# An antibody against a Persephonella HEPN protein

The binder covers a lysine-rich surface of helices and adjoining loops on a HEPN domain-containing protein from Persephonella sp. It is an antibody Fv, made of heavy-chain and light-chain variable domains. Every structure and binding effect here is calculated, and none is measured.

Target, possibly one domain of the protein: MLPEHYIQLADELLTRKLNTNQITVFKTAIERYYYGSFLMCKDILMNAIYPYREKDLLNKNIHSIVKKVFLNSNIPIVASMLEELKILKNEVEYNPAFIPTKYEVDLAKSYAYEIVSILEELQEEEYKNLRDTYLSLKGIKED

Starting Fv: VH: QVQLVQSGAEVKKPGASVKVSCKASGYTFLEHFIVWVRQAPGQGLEWMGDLEVLDGETFYSENFKGRVTMTRDTSTSTVYMELSSLRSEDTAVYYCARWDDDKDALVHWGQGTLVTVSS VL: DIQMTQSPSSLSASVGDRVTITCQASQDIDDELSWYQQKPGKAPKLLIYYEDTLADGVPSRFSGSGSGQDYTLTISSLQPEDFATYYCLQDYDYPSTFGQGTKLEIK

In silico complex, binder last:
């Protein structure tokens, strides 16, 4: 599923009348906002580091890699917002006492849309910076 | 509260196939990788492959590539590992385990499924 | 592939002893290492992730240290329930690889 489809699904869940309780709908929407945002960050990074996105550079630690690269890049605000989304998602998923309200859902939506807005406007300079950051973190020399 | 419950022990003949199931509960199934690890009697842990549950992408050990298939059924929160063309050296306990992307570690393990391959 | 070499392969120790188990990676793995404990007939259990962070519910007598290629699991005062086999796992690069294991036995 394309990253934007996760965000679209979250929006649709919030506007549809479903036969499931509202708390479950809010939790699912927050999770979808996070996953869509993360996958978009992942896709941007993978394009920036081509051809170094071979399967030996793809690993199940990809969540950690995406966070580290954006945090050390010239757009660290993306990493900060992605982390705030992850905190909300983790509360929904792992804290049985946490009951999300429309406020938390709207906050997750706001972070997701701001991340998308920044990523859709990236220029060659930001792509090069993401690439250089990744290569530096991995100790890879181009050439 | 997180549980990975695997299917029961199997006895197979050489050349057969086995399909082990792993049913997940207590967490968001789509969020995490499921990793398959086997352990032959008296031996160490051997990585077999990863399944990214979110999109169904798989990464197989070269030692098993061509013989292993990992799949998921999101409607039942279940993953499957199928190993074909069984040999006696495939006798092992097969584990599924949940990878946690915050910890980069195998945080919960299934109870294991003994597969015995004998003539 | 990154090879993980554990030392020692086996170790005999007494209750109360300080025990050190090492993993050496064939290249720098940037602290992407976890430690597991396995008792006979049981599934492995996570002890430590990111080389030095204790998993939930793991006693503080367990600690991890190291960087680059050399990583250490320490049990500061061995208890009867700590006799098990210990494995390290790297997930820095595909494919993930386990060390061969260290069997810790009661003396």
């Amino acid at each position: 599923m394309l990253p934007e489809h996760y965000i679209q699904l979250a929006d649709e869940l919030l506007t549809r009348k479903l036969n499931t309780n509202q708390i479950t709908v809010f939790k699912t929407a927050i999770e979808r906002y996070y996953y869509g945002s993360f996958l978009m960050c992942k896709d941007i990074l993978m394009n920036a580091i081509y051809p170094y996105r071979e399967k030996d550079l793809l690993n199940k630690n990809i969540h950690s890699i995406v966070k580290k690269v954006f945090l050390n890049s010239n757009i660290p605000i993306v990493a900060s917002m992605l982390e705030e989304l992850k905190i909300l998602k983790n509360e929904v998923e792992y804290n049985p006492a946490f009951i999300p309200t429309k406020y938390e859902v709207d906050l997750a939506k706001s972070y997701a849309y701001e991340i998308v807005s920044i990523l859709e406007e990236l220029q060659e300079e930001e792509y090069k910076n993401l690439r250089d950051t990744y290569l530096s973190l991995k100790g890879i020399k181009e050439d | 509260q997180v549980q990975l419950v695997q299917s029961g022990a199997e006895v197979k003949k050489p050349g057969a196939s086995v399909k082990v199931s792993c049913k997940a509960s207590g967490y968001t199934f789509l969020e995490h990788f499921i990793v398959w690890v086997r352990q032959a009697p008296g031996q160490g842990l051997e990585w077999m492959g990863d399944l990214e549950v979110l999109d169904g992408e798989t990464f197989y050990s070269e030692n098993f590539k061509g013989r292993v298939t990992m799949t998921r059924d999101t409607s039942t929160s279940t993953v499957y590992m199928e190993l074909s063309s069984l040999r006696s050296e495939d006798t092992a306990v097969y584990y599924c385990a949940r990878w946690d992307d915050d910890k980069d570690a195998l945080v919960h393990w299934g109870q294991g499924t003994l597969v015995t391959v004998s003539s | 592939d990154i090879q993980m070499t554990q030392s020692p392969s086996s170790l005999s120790a007494s209750v109360g002893d300080r025990v050190t188990i090492t993993c050496q990676a064939s290249q720098d793995i940037d602290d992407e290492l976890s430690w597991y404990q396995q008792k006979p007939g049981k599934a492995p259990k996570l002890l430590i992730y990111y080389e030095d962070t204790l998993a939930d519910g793991v006693p503080s007598r367990f600690s991890g240290s190291g960087s680059g290629q050399d990583y250490t699991l320490t049990i500061s005062s061995l208890q009867p329930e700590d006799f098990a086999t210990y494995y390290c796992l790297q997930d820095y690069d595909y494919p993930s690889t386990f060390g061969q294991g260290t069997k810790l036995e009661i003396k």

Numbering runs sequentially along each chain rather than following an antibody scheme. Each mutant is built from, and compared with, the best design so far, called the incumbent.

## Heavy-chain CDR3 and the light-chain edge

What does heavy-chain W99F do in CDR3?

Prediction: The mutation is predicted to diminish binding. Tryptophan lies against target K60 and hydrogen-bonds to its backbone. Phenylalanine is smaller and lacks the ring NH, which may explain why the mutant cannot be placed reliably on the target.

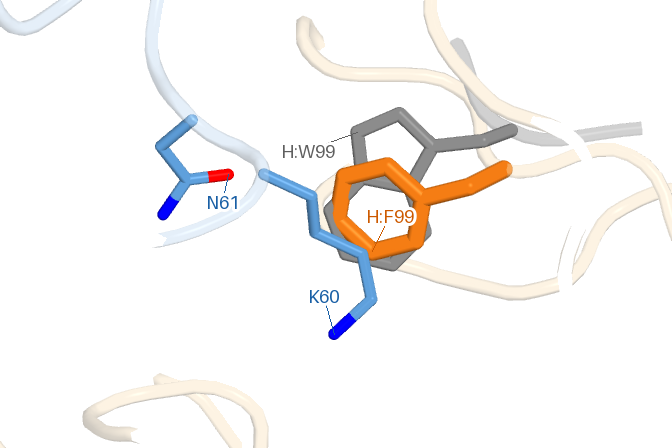
Heavy-chain W99F near target K60 and N61, with old side chains gray, new ones orange and target residues blue. Dashes in these pictures mark polar contacts in a single prediction; the text counts only contacts that most of the models share.

How do light-chain D30I in CDR1 and Y50F in CDR2 fare?

Prediction: The pair is predicted to boost binding, and this mutant becomes the incumbent. Light-chain position 30 gives up a salt bridge to target K68 and just grazes target L137, while position 50 skims target S64 as before. Heavy-chain W99 gains packing against target N61. These contacts do not clearly explain the gain, and neither mutation can be credited alone.

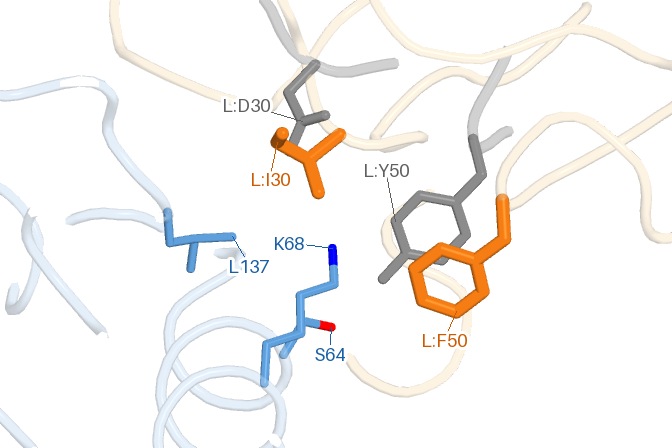
Light-chain D30I and Y50F with target S64, K68 and L137.

What follows from the charge reversal heavy-chain D104K in CDR3?

Prediction: It is expected to diminish binding greatly. The aspartate rests against target N61 and hydrogen-bonds to target S64. Lysine is probably too long for that role and may be repelled by this positive surface. No dependable pose emerges.

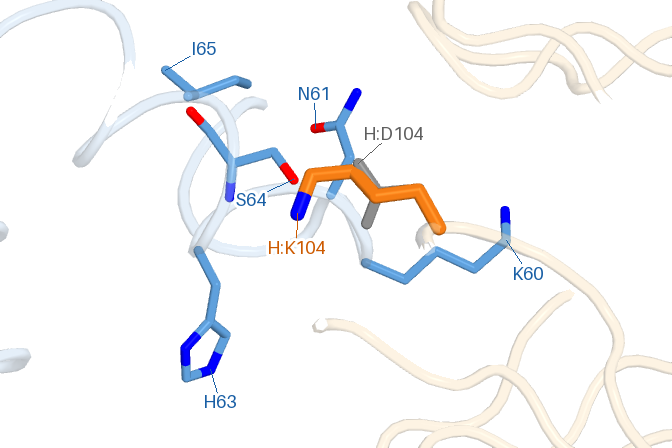
Heavy-chain D104K laid onto the earlier pose, with target K60, N61, H63, S64 and I65.

How does heavy-chain W99Q compare?

Prediction: Modelled binding diminishes sharply, and the pose is uncertain. Glutamine can donate a hydrogen bond but lacks the broad ring that covers target K60 and N61, suggesting that aromatic packing matters here.

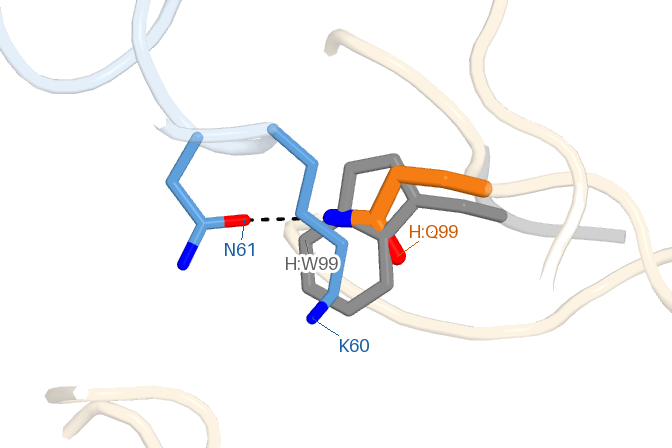
Heavy-chain W99Q beside target K60 and N61.

## The heavy-chain loops and their light-chain neighbours

What happens with heavy-chain R98K, D100Q and D102F plus light-chain Y92R, all in the CDR3 loops?

Prediction: Together they are predicted to diminish binding greatly, leaving no reliable pose. Heavy-chain R98 and D100 have little contact to lose. Heavy-chain D102, however, forms a salt bridge with target K86 and a hydrogen bond with target N90, neither possible for a phenyl ring. Light-chain Y92R puts a positive charge beside target K138. Either could contribute.

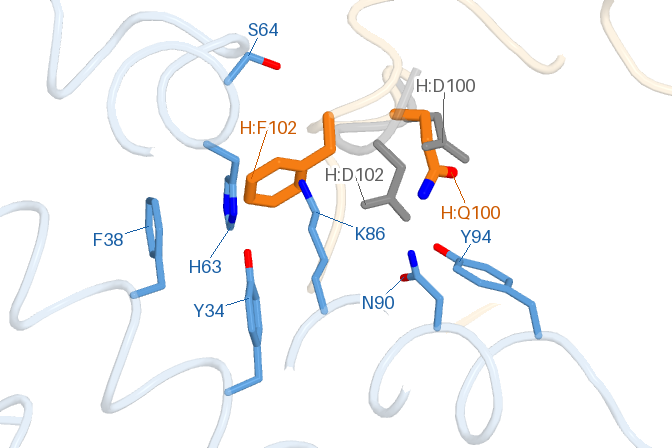
Heavy-chain D102F and D100Q laid onto the earlier pose, near target H63, K86, N90 and Y94.

What about heavy-chain W99Q combined with D102S?

Prediction: Again, computed binding diminishes steeply, with no settled pose. The ring over target K60 and the charge facing target K86 both go. Since W99Q alone has a similar outcome, this mutant says little about serine.

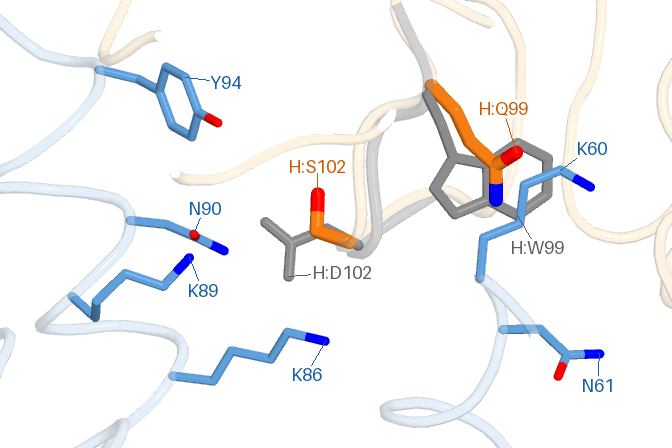
Heavy-chain W99Q and D102S laid onto the earlier pose, near target K60, N61, K86 and N90.

What do heavy-chain T28R in CDR1 and D50Q in CDR2 bring?

Prediction: They are expected to diminish binding severely, and the placement becomes doubtful. Heavy-chain T28 hydrogen-bonds to target E93, where arginine might suit the charge but needs more room. Heavy-chain D50Q removes a salt bridge to target K60. Their effects cannot be separated.

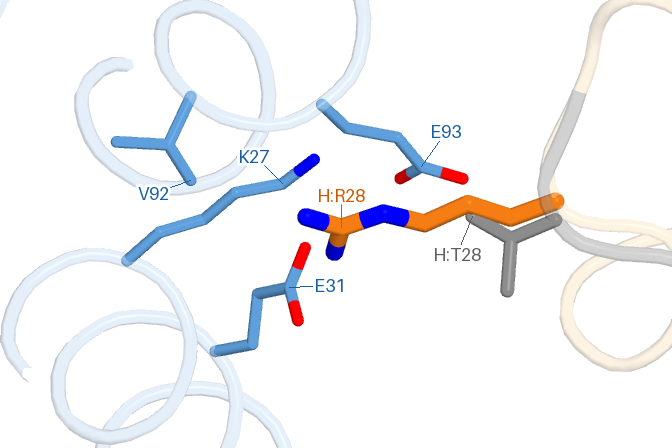
Heavy-chain T28R laid onto the earlier pose, with target K27, E31, V92 and E93.

What does heavy-chain D50G do by itself?

Prediction: This single mutation is predicted to diminish binding greatly. The aspartate both packs against target K60 and pairs with its charge. Glycine can do neither, and no trustworthy pose remains. Like glutamine, it is neutral, so the lysine plausibly needs an acidic partner here.

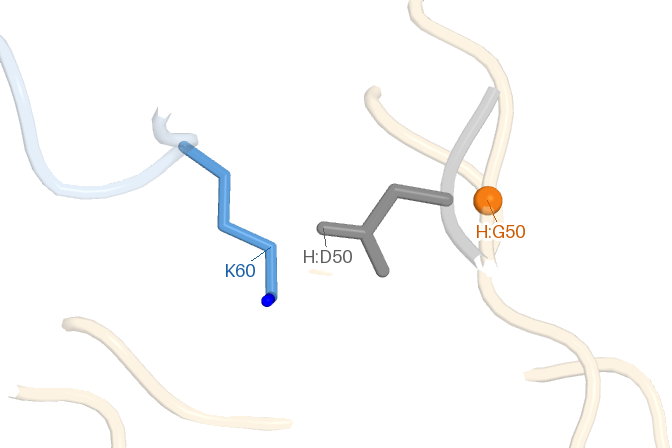
Heavy-chain D50G laid onto the earlier pose, facing target K60.

How do heavy-chain W99Y and D101E fare with light-chain I30T and D91E?

Prediction: Modelled binding diminishes heavily, with the pose unresolved. Heavy-chain D101 hydrogen-bonds to target H63, and light-chain D91 forms a salt bridge with target K60. Glutamate keeps each charge but reaches farther, perhaps spoiling the fit. The altered ring at heavy-chain 99 could equally be responsible, while light-chain I30 has only a glancing contact to lose.

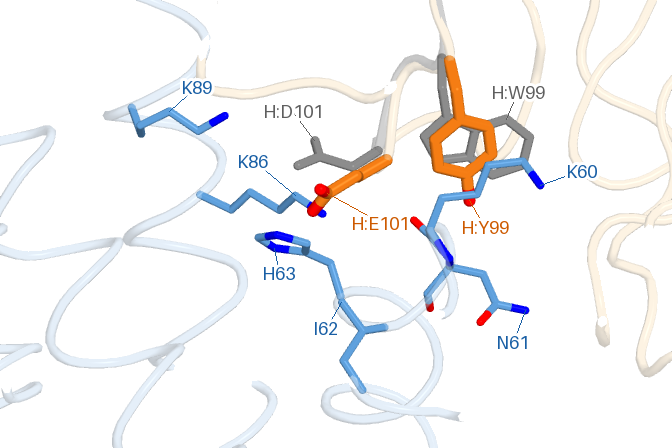
Heavy-chain D101E and W99Y laid onto the earlier pose, near target K60, N61, H63 and K86.

What comes of heavy-chain E31L and R98W with light-chain D93R and Y94I?

Prediction: The combination is predicted to diminish binding greatly and yields no convincing pose. Leucine cannot keep heavy-chain E31's salt bridge to target R32 or its hydrogen bond to target Y35, and tryptophan adds bulk at the base of heavy-chain CDR3. Light-chain D93R could relieve repulsion from target D56 but adds positive charge near a basic surface, while Y94I removes a ring from target N59. No single cause stands out.

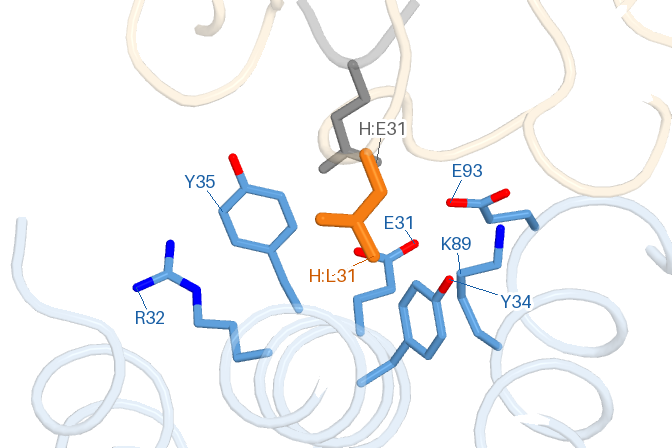
Heavy-chain E31L near target E31, R32, Y35 and E93.

What is the effect of heavy-chain D101N with light-chain D91T?

Prediction: Expected binding diminishes sharply, and the pose is unreliable. Asparagine might still hydrogen-bond to target H63, but threonine cannot replace light-chain D91's salt bridge to target K60. Losing either acid, or both, may be the problem.

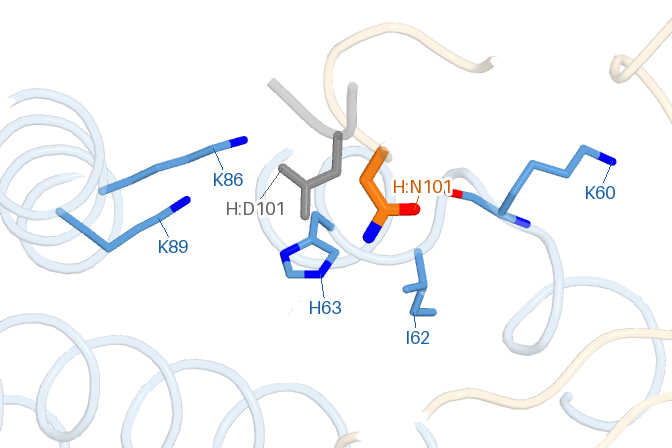
Heavy-chain D101N near target K60, H63 and K86.

How do heavy-chain F33L, D101W and D104Y perform with light-chain I30T?

Prediction: They are predicted to diminish binding greatly, without a credible pose. Large rings replace small acids that hydrogen-bond to target H63 and S64, possibly crowding that helix. Heavy-chain F33L also takes a ring away from target K60, and light-chain I30T changes a faint contact with target L137.

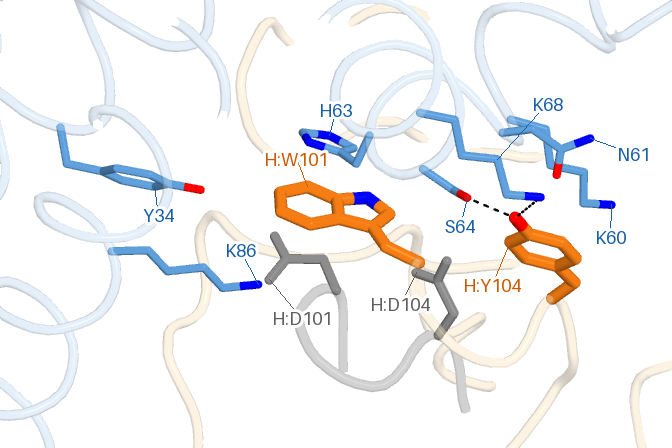
Heavy-chain D101W and D104Y near target N61, H63, S64 and K86.

## Light-chain CDR3 and the target's C-terminal end

What does light-chain Y92W do?

Prediction: Tryptophan is predicted to boost binding, making this mutant the incumbent. Tyrosine packs against target K138 and has a backbone hydrogen bond to target N59. Tryptophan loses that bond but spreads across target I65, L137 and K138, hydrogen-bonds to the L137 backbone, and uses its own backbone to bond with K138. The larger ring probably fills this partly nonpolar patch better.

Elsewhere, heavy-chain D102 gains a salt bridge to target K89 and a hydrogen bond to target Y94, though it approaches the like-charged target E93. Heavy-chain E31 loses its contacts with target R32 and Y35.

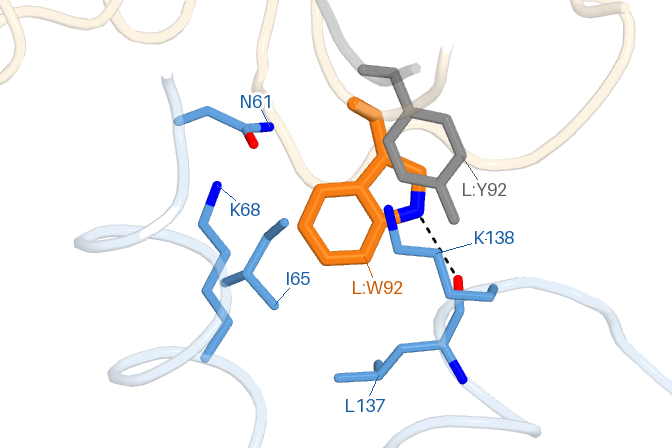
Light-chain Y92W with target N61, I65, K68, L137 and K138.

What happens with heavy-chain F33I and D50T plus light-chain F50L and W92L?

Prediction: Computed binding diminishes steeply, and the pose is in doubt. The heavy-chain mutations strip a ring and an acid from target K60. Light-chain W92L offers target I65 and L137 less surface and no side-chain hydrogen bond, while F50L alters a marginal contact with target S64. Several losses may add up.

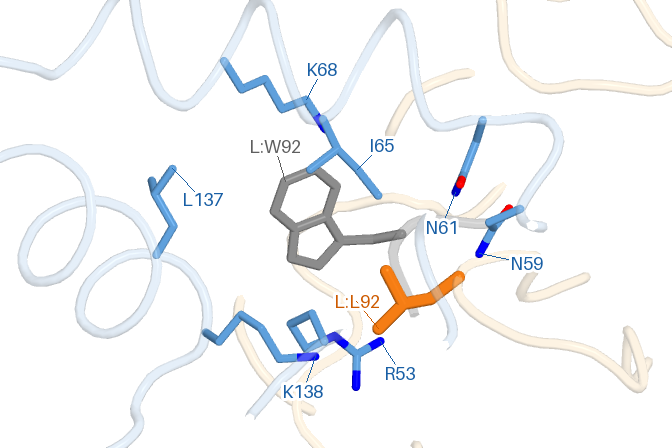
Light-chain W92L near target I65, K68, L137 and K138.

What about the adjacent light-chain mutations D91W and W92K?

Prediction: This pair is expected to diminish binding greatly, with no firm placement. Target K60 loses an acidic partner, and a positive side chain replaces the ring beside target K138. Shifting tryptophan one position along apparently does not compensate.

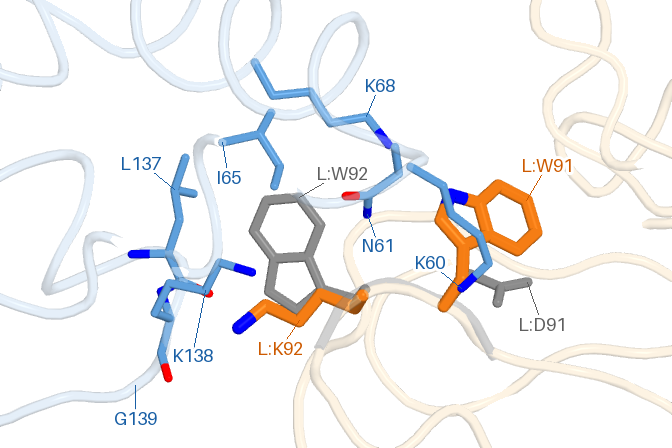
Light-chain W92K and D91W laid onto the earlier pose, near target K60, I65, L137 and K138.

## Around the target's K55 to K60 stretch

How do heavy-chain F33W and V35S in CDR1 fare with light-chain I30V and Y94L?

Prediction: Modelled binding is essentially unchanged, so the incumbent stays. Heavy-chain W33 extends packing from target K60 to L58 and N59, but heavy-chain S35 nearly loses touch with K60. Light-chain V30 keeps the contacts that I30 now makes with target K68 and adds target L137, and light-chain L94 still meets target N59. Heavy-chain D102 regains its salt bridge to target K86. Gains and losses may cancel.

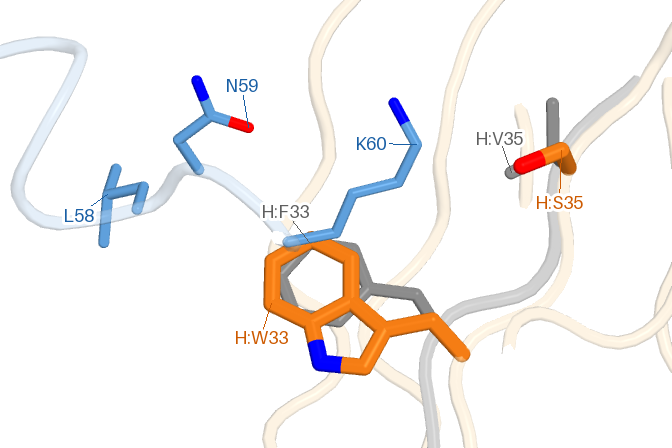
Heavy-chain F33W and V35S with target L58, N59 and K60.

What results from heavy-chain E31K, F33W and W99F with light-chain Y94T?

Prediction: The set is predicted to boost binding, and this mutant becomes the incumbent. Heavy-chain W33 again spans target L58, N59 and K60. Heavy-chain F99 packs against K60 without tryptophan's hydrogen bond. Light-chain position 94 trades packing on target N59 for a backbone hydrogen bond to target K55, and heavy-chain position 31 has no lasting contact before or after.

W99F is unfavorable alone in the starting design, so its effect seems to depend on context. The larger ring at heavy-chain 33 may compensate, but no mutant isolates that.

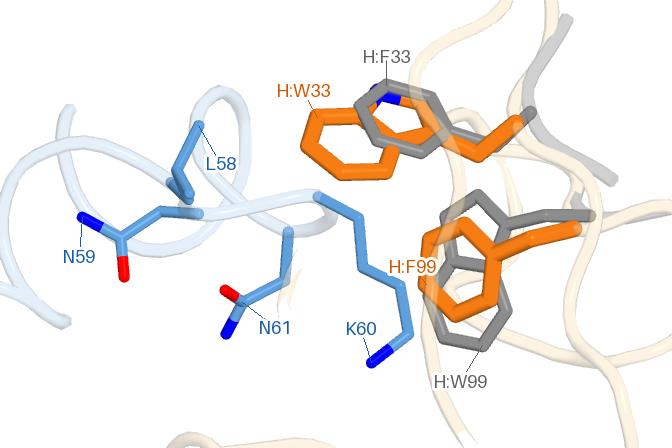
Heavy-chain F33W and W99F with target L58, N59, K60 and N61.

## The whole interface

This last incumbent is the best overall, with a confidently modelled interface and predicted binding far above the start. It carries heavy-chain E31K, F33W and W99F and light-chain D30I, Y50F, Y92W and Y94T.

Final Fv: VH: QVQLVQSGAEVKKPGASVKVSCKASGYTFLKHWIVWVRQAPGQGLEWMGDLEVLDGETFYSENFKGRVTMTRDTSTSTVYMELSSLRSEDTAVYYCARFDDDKDALVHWGQGTLVTVSS VL: DIQMTQSPSSLSASVGDRVTITCQASQDIIDELSWYQQKPGKAPKLLIYFEDTLADGVPSRFSGSGSGQDYTLTISSLQPEDFATYYCLQDWDTPSTFGQGTKLEIK

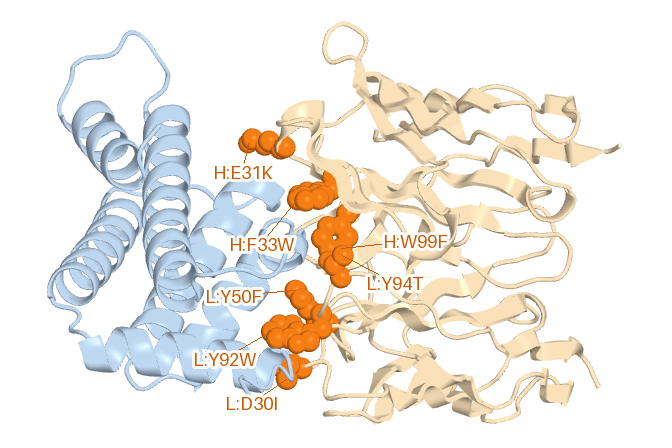
The final complex, with the target pale blue, the binder pale orange and side chains that differ from the start as orange spheres.

The predictions favor enclosing target K60 with acids at heavy-chain 50 and light-chain 91, aromatic rings at heavy-chain 33 and 99, and support from heavy-chain V35 and light-chain S96. They also favor tryptophan at light-chain 92, covering target I65, L137 and K138.

Around this core, they favor keeping short acids at heavy-chain 101, 102 and 104, facing target H63, K89 and S64 respectively. Light-chain E32 pairs with target K68, and light-chain D93 with target R53, K55 and K138. Not every salt bridge is needed, since light-chain 30 accepts a branched nonpolar residue.

The clearest things to avoid, each predicted to diminish binding greatly on its own, are glycine at heavy-chain 50, lysine at heavy-chain 104 and glutamine at heavy-chain 99. Warnings against neutralizing or enlarging the other central acids are less certain, because those mutations appear only in combinations.